Engineer: The surface this nanobody covers is a helix and the neighbouring loops and strands of a ribosome-associated protein from Bacteroidota.

The target sequence is MQTIEFLLEGEYIELLKLLKAVNIAQTGGHAKMIVDDELVVRNGEVETRRRAKLVKGDVLVIDEEIEITIV

The starting nanobody is QVQLVESGGGLVQAGGSLRLSCAASGFTFSSYSMGWYRQAPGKQRELVAAINRYGGTDYADFVEGRFTISRGNAKNTVYLQMNSLSVEDTAVYYCATAKSFLRINSPDYWGQGTQVTVSS

The two are predicted to dock like this:
């Protein structure tokens, strides 16, 4: 499983922005479809809210292949 | 064996319409994401439209509302309705499939392609 640590610069980052920032999604449309395809697991639960506010300590697992920790 | 067979291509005048079909077999069609891609001479292959297992769709910016992707799970077929065609749409169009939308930019299986030629 690939792992990524994402350094949060403010109080939160929206899910779609996070997916683009780490280059998992190439466009906003690609990011939206990843979320709608139920591929994002946040802290052990599927996250379907496209604009979910991710905070320090959140752990995302994308399609069981990529783990992202918000630090 | 996975098979994807495109049909519906041909010669059409600018402003015209074509409907492409892609018949799929050898996998659980309703669980896969499907996409249409195109490659013009001298250019890289590019995504045109994609549809996930739930029917959600995404389109390349150049489509500008002219094309519609759809799927018929009972017929194991994905479609591309192409309207208001222009000479810049001339390309070989490919159907492809990916296990999930994460992989839509690197599909697992490809069809042979169908030629679409738009004359001015």
């Amino acid at each position: 499983m690939q792992t990524i640590e994402f350094l949060l610069e403010g109080e939160y980052i929206e899910l779609l922005k996070l997916l683009k920032a780490v280059n998992i999604a190439q466009t906003g449309g690609h990011a939206k479809m990843i979320v709608d395809d139920e591929l994002v697991v946040r802290n052990g639960e599927v996250e379907t809210r496209r604009r979910a506010k991710l905070v320090k300590g959140d752990v995302l697992v994308i399609d069981e292949e990529i783990e992202i920790t918000i630090v | 064996q996975v098979q994807l067979v495109e049909s519906g291509g041909g010669l059409v005048q600018a402003g015209g319409s074509l409907r492409l079909s892609c018949a799929a077999s050898g996998f659980t069609f309703s669980s896969y994401s499907m996409g249409w891609y195109r490659q013009a001479p001298g250019k890289q292959r590019e995504l045109v439209a994609a549809i996930n297992r739930y029917g959600g769709t995404d389109y390349a910016d150049f489509v500008e509302g002219r094309f519609t992707i759809s799927r018929g799970n009972a017929k194991n077929t994905v479609y591309l309705q192409m309207n208001s065609l222009s000479v810049e749409d001339t390309a070989v169009y490919y159907c492809a499939t990916a296990k999930s939308f994460l992989r839509i930019n690197s599909p697992d299986y490809w069809g042979q392609g169908t030629q679409v030629t738009v004359s001015s």

Analyst: The nanobody's CDR2 and CDR3 loops meet both nonpolar and acidic side chains there. Numbering is sequential along each chain. All structures and outcomes here are computed, not measured.

Engineer: What happens with S100R, F101Y and R103N in CDR3?

Analyst: S100 hydrogen-bonds to target D63, F101 lies against target H30, M33 and D37, and R103 forms a salt bridge with target E65. Predicted binding is weaker, and no reliable pose emerges. Losing the charge pair may contribute, but the swaps cannot be separated.

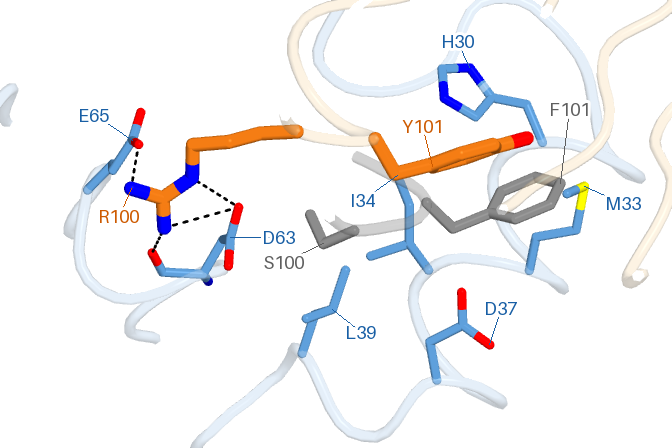
F101Y and S100R near target H30, M33, D37 and D63, with old side chains gray, new ones orange and target residues blue. Here and below, any dashes link polar atoms that lie close in one sampled model; only those that persist from model to model count as bonds in the text.

Engineer: And R53H with L102N?

Analyst: R53 in CDR2 pairs with target D37, while L102 in CDR3 rests against target D63. This variant is a poorer predicted binder. Its placement is uncertain, though mostly neutral histidine and polar asparagine plausibly sacrifice charge pairing and packing.

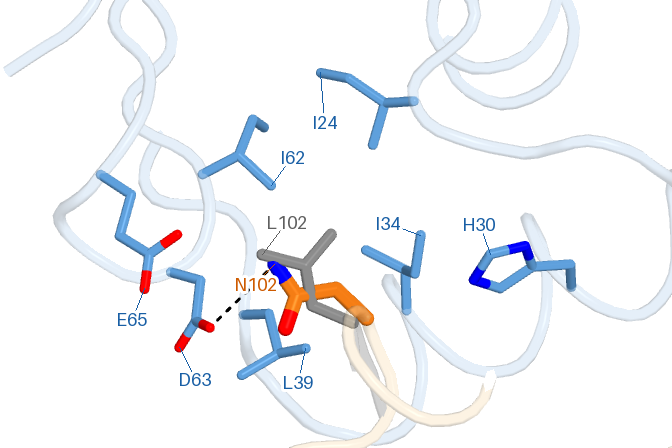
L102N near target I34, I62 and D63.

Engineer: What about Y54V and D58L in CDR2, plus I104N in CDR3?

Analyst: Y54 hydrogen-bonds to target E38, D58 touches target G29 and M33, and I104 grazes target H30. Predicted binding is reduced. There is no dependable pose, but valine cannot make tyrosine's hydrogen bond, which may matter.

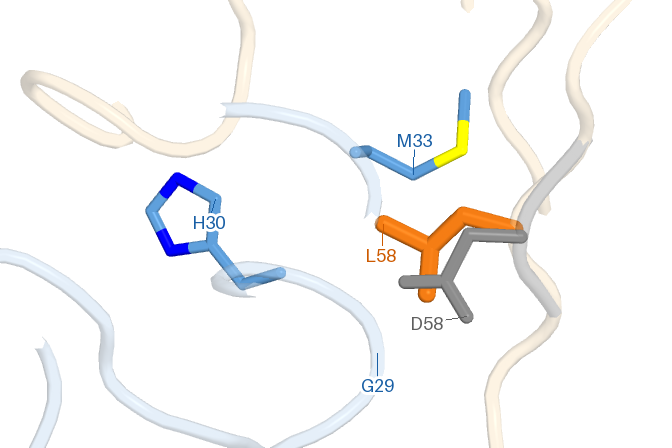
D58L near target G29, H30 and M33, with the variant laid onto the parent's pose.

Engineer: How do Y54R, G56D and L102F fare?

Analyst: Y54 contacts target D37 and E38, G56 in CDR2 brushes target M33, and L102 meets target D63. Predicted binding is weaker, so the starting design remains the parent. The geometry is unresolved; an added acid near an acidic surface and a bulky ring are both suspects.

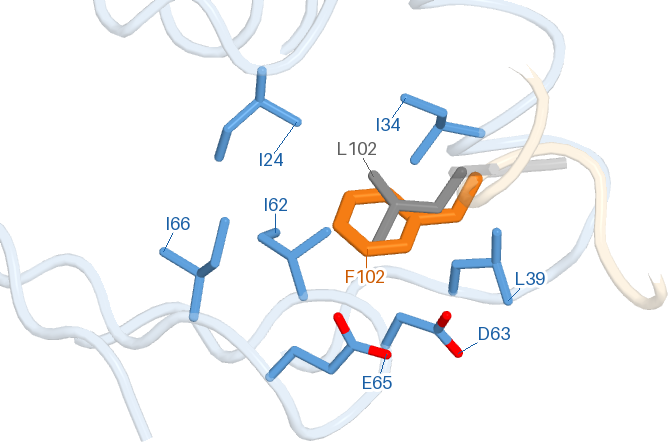
L102F near target I34, I62, D63 and E65.

Engineer: What do S33A and G56S do?

Analyst: Binder S33, in CDR1, scarcely reaches target D37, and G56 only skims target M33. Predicted binding is improved, and both swaps carry forward. Binder A33 makes no lasting contact, while S56 settles against target M33. That added packing may help, though the alanine could also contribute.

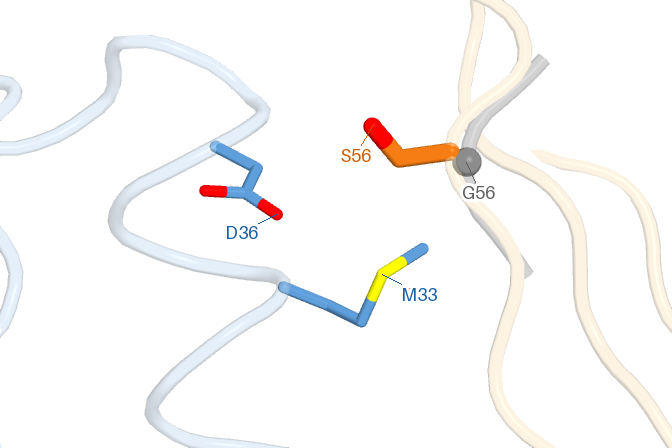
G56S beside target M33 and D36.

Engineer: And A98I, F101L and I104L, all in CDR3?

Analyst: A98 has no stable contact. F101 lies against target H30, M33 and D37, with backbone hydrogen bonds to H30 and D37, and I104 grazes H30. Predicted binding is much stronger, making this the parent.

L101 keeps the backbone bond to target H30 and covers M33, D37 and L39. L104 now presses on target H30, while I98 stays out of contact. In CDR2, A50 gains target M33 and D58 bonds to target T27, although Y54 loses target E38. The leucines may fit the helix better, but no single swap can take the credit.

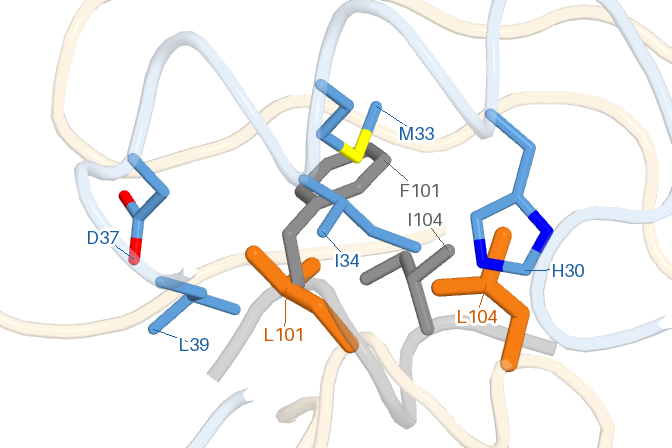
F101L and I104L near target H30, M33, D37 and L39.

Engineer: What about A50V with S56F?

Analyst: Both residues touch target M33, and in this parent S56 also hydrogen-bonds to target D36. The variant is a far poorer predicted binder. V50 still meets M33, and F56 lies against D36 without the bond. Losing the hydroxyl or adding bulk probably spoils the fit.

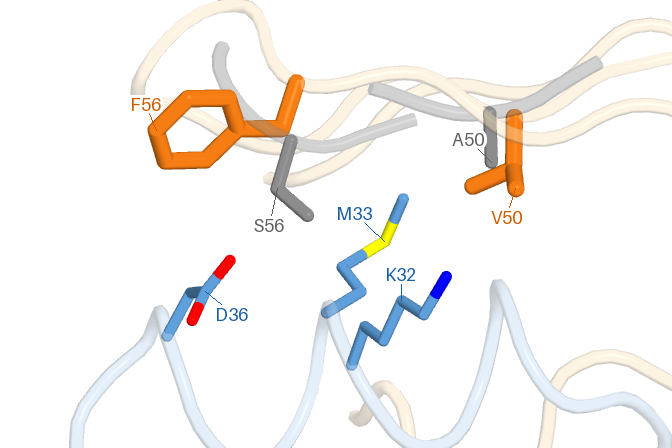
S56F and A50V near target K32, M33 and D36.

Engineer: And N52Y with L104H?

Analyst: N52, in CDR2, hydrogen-bonds to target D37 and the backbone of target M33; L104 rests on target H30. Predicted binding is sharply reduced, with no trustworthy pose. Tyrosine may be too large for asparagine's bonding role, and histidine may pack less well.

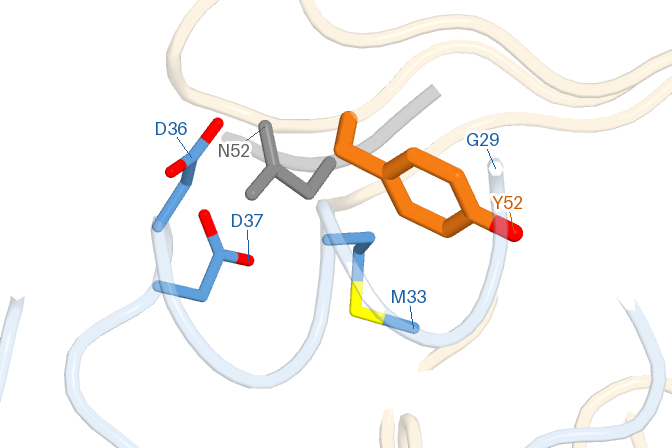
N52Y near target M33, D36 and D37.

Engineer: How about T57A and D58S?

Analyst: T57 in CDR2 only brushes target G29 and M33. D58 hydrogen-bonds to target T27 and the H30 backbone. Predicted binding is weaker. A57 remains peripheral, and S58 keeps the backbone bond but loses T27, perhaps because serine is too short.

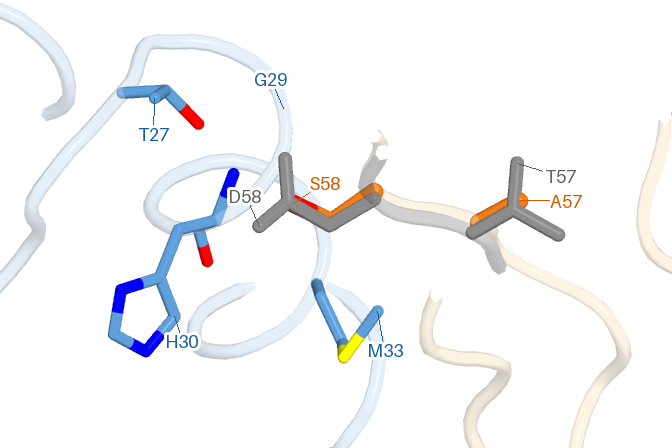
D58S and T57A near target T27, G29, H30 and M33.

Engineer: What comes of D58Y with R103L?

Analyst: D58 holds target T27 and H30, and R103 pairs with target E65. Predicted binding is much weaker. No pose is reliable, but removing charged anchors from both loops is a likely cause.

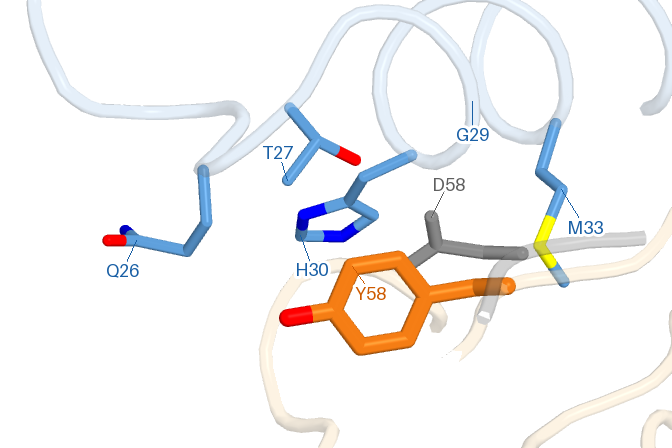
D58Y near target T27, G29 and H30.

Engineer: And Y32R alone?

Analyst: Y32, in CDR1, has no persistent target contact. This variant is a better predicted binder and becomes the parent. R32 makes no steady contact either, but Y54 regains its packing and hydrogen bond with target E38. The effect seems indirect, perhaps through loop shape or attraction to the acidic surface.

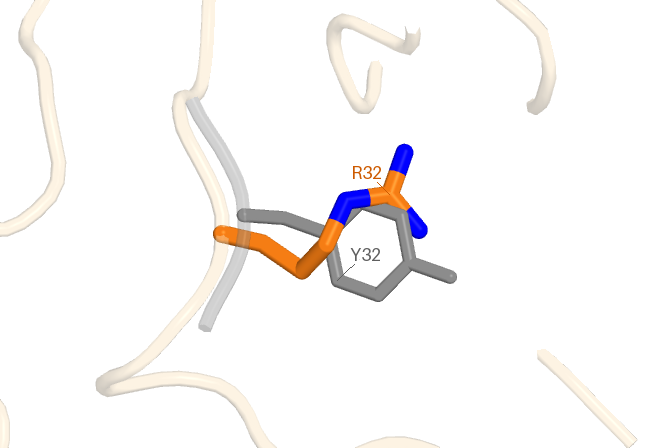
Y32R, with no target residue close enough to draw.

Engineer: What does S56M do?

Analyst: S56 hydrogen-bonds to target D36. Predicted binding is greatly reduced. M56 lies against target K32 and M33 instead, and binder N52 loses its hydrogen bonds. A long nonpolar side chain here apparently disrupts the surrounding polar network.

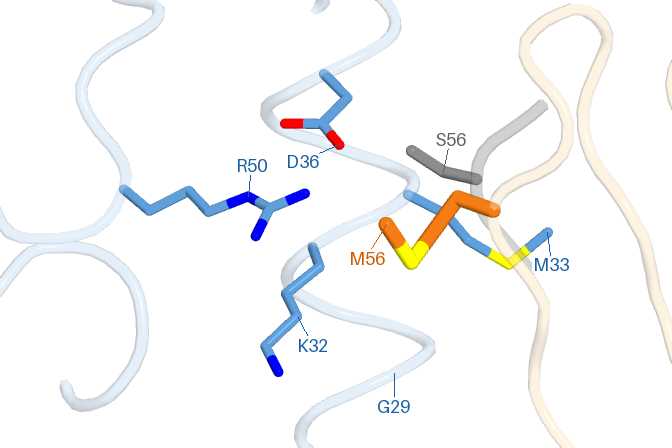
S56M near target K32, M33 and D36.

Engineer: And T57Y?

Analyst: T57 lightly touches target G29 and M33. Predicted binding is essentially unchanged, so the parent stays. Y57 is just as marginal. New packing on target M33 by D58 and L104 may offset hydrogen bonds lost by N52 and Y54.

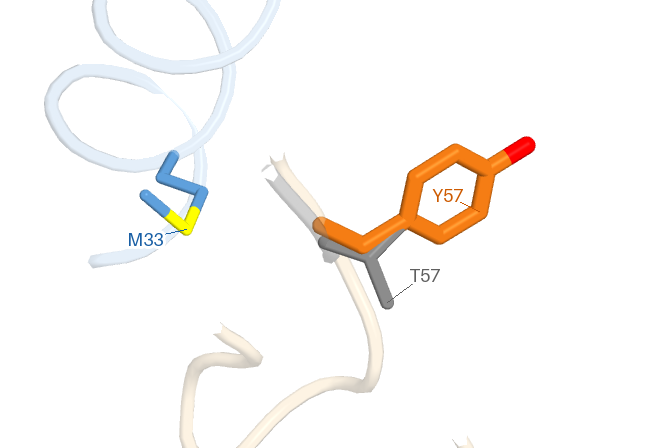
T57Y beside target M33.

Engineer: What about N52P with D58S?

Analyst: N52 bonds to target M33 and D37, and D58 to target T27. This is a much poorer predicted binder. Both new residues merely rest against M33. The missing hydrogen bonds probably matter, despite a new one from S56 to target R50, and proline may also distort the loop.

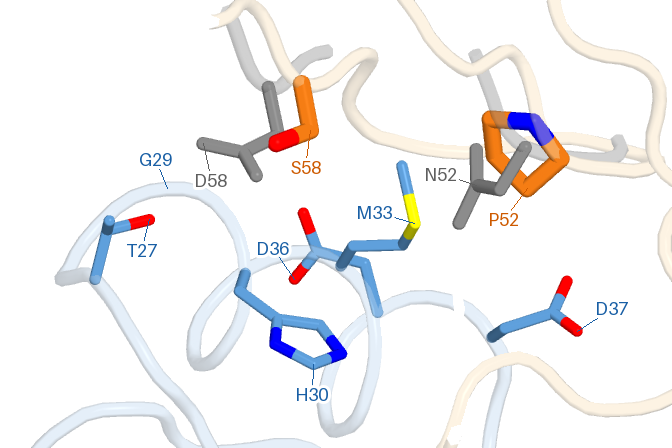
D58S and N52P near target T27, M33 and D37.

Engineer: How do S56G and L101F, both reversions, fare?

Analyst: S56 bonds to target D36, and L101 covers target M33, D37 and L39. Predicted binding is far weaker. With no dependable pose, the missing hydroxyl and the larger ring both remain possible causes.

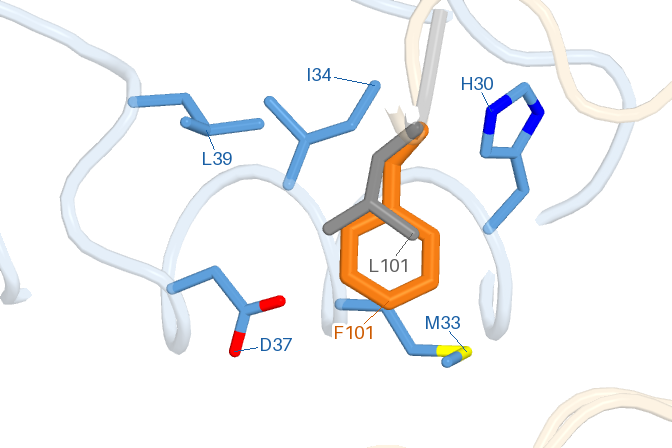
L101F near target H30, M33, D37 and L39.

Engineer: And S56G by itself?

Analyst: It removes the same contact with target D36. Predicted binding is reduced. G56 just grazes target M33, and N52, R53 and Y54 lose hydrogen bonds, so serine likely steadies CDR2. The drop is smaller than with L101F included, suggesting that leucine matters there too.

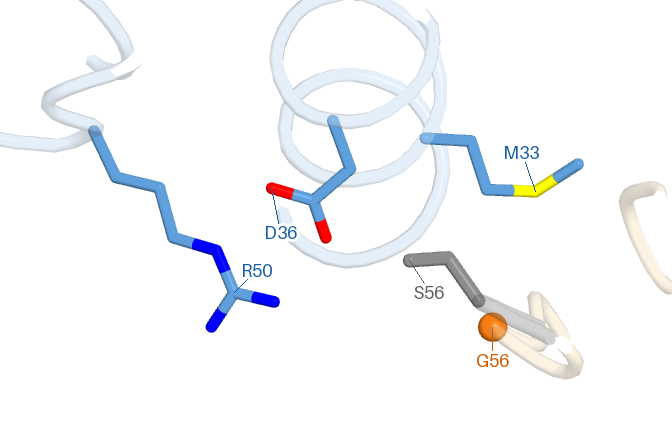
S56G near target M33, D36 and R50.

Engineer: What about Y54R, G55D and S106E?

Analyst: Y54 touches target D37 and bonds to target E38, while G55 in CDR2 and S106 in CDR3 have no lasting contact. Predicted binding is about the same, and the parent is kept. R54 forms a salt bridge with E38 and bonds to the backbone of target D36; the new acids stay unengaged. Arginine may be trading one useful polar interaction for another.

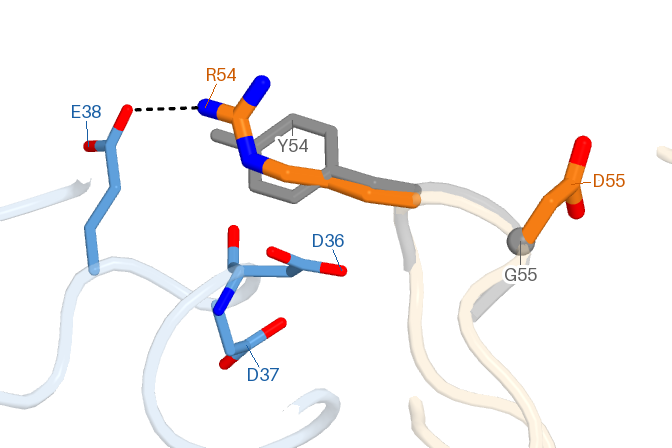
Y54R and G55D near target D36, D37 and E38.

Engineer: Which design is best overall?

Analyst: The one carrying Y32R, S33A, G56S, A98I, F101L and I104L. Its predicted binding is much stronger than the start's, and its interface is modelled with confidence.

Its sequence is QVQLVESGGGLVQAGGSLRLSCAASGFTFSSRAMGWYRQAPGKQRELVAAINRYGSTDYADFVEGRFTISRGNAKNTVYLQMNSLSVEDTAVYYCATIKSLLRLNSPDYWGQGTQVTVSS

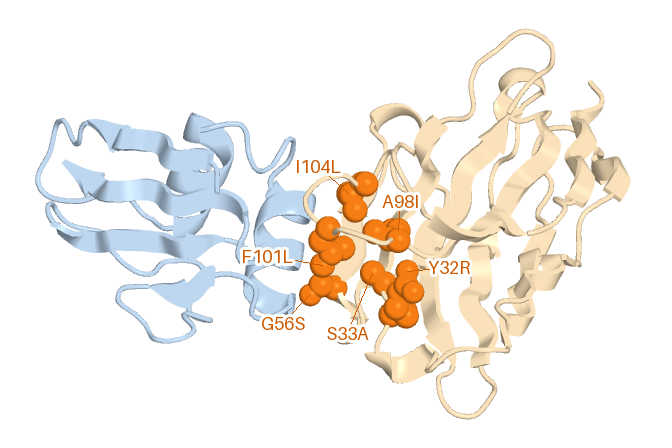
The final complex, with the target pale blue, the binder pale orange and side chains that differ from the start as orange spheres.

Engineer: What does this target want from a binder?

Analyst: In CDR3, the predictions favor leucines: L101 over target M33, D37 and L39, L102 against target I34 and I62, and L104 on target H30. They also favor keeping R53 and R103 opposite target D37 and E65.

In CDR2 they favor compact hydrogen-bonding side chains: N52 for target M33 and D37, S56 for target D36, and D58 for target T27. Small A50 fits against target M33, and tyrosine, or possibly arginine, at binder position 54 engages target E38. Away from direct contact, R32 helps predicted binding, and peripheral position 57 tolerates tyrosine.

The predictions argue against bulk or glycine at binder position 56, phenylalanine at 101, and stripping the polar anchors at 52 and 58. Of the interface preferences, serine at 56 is best supported, since most others rest on swaps made together.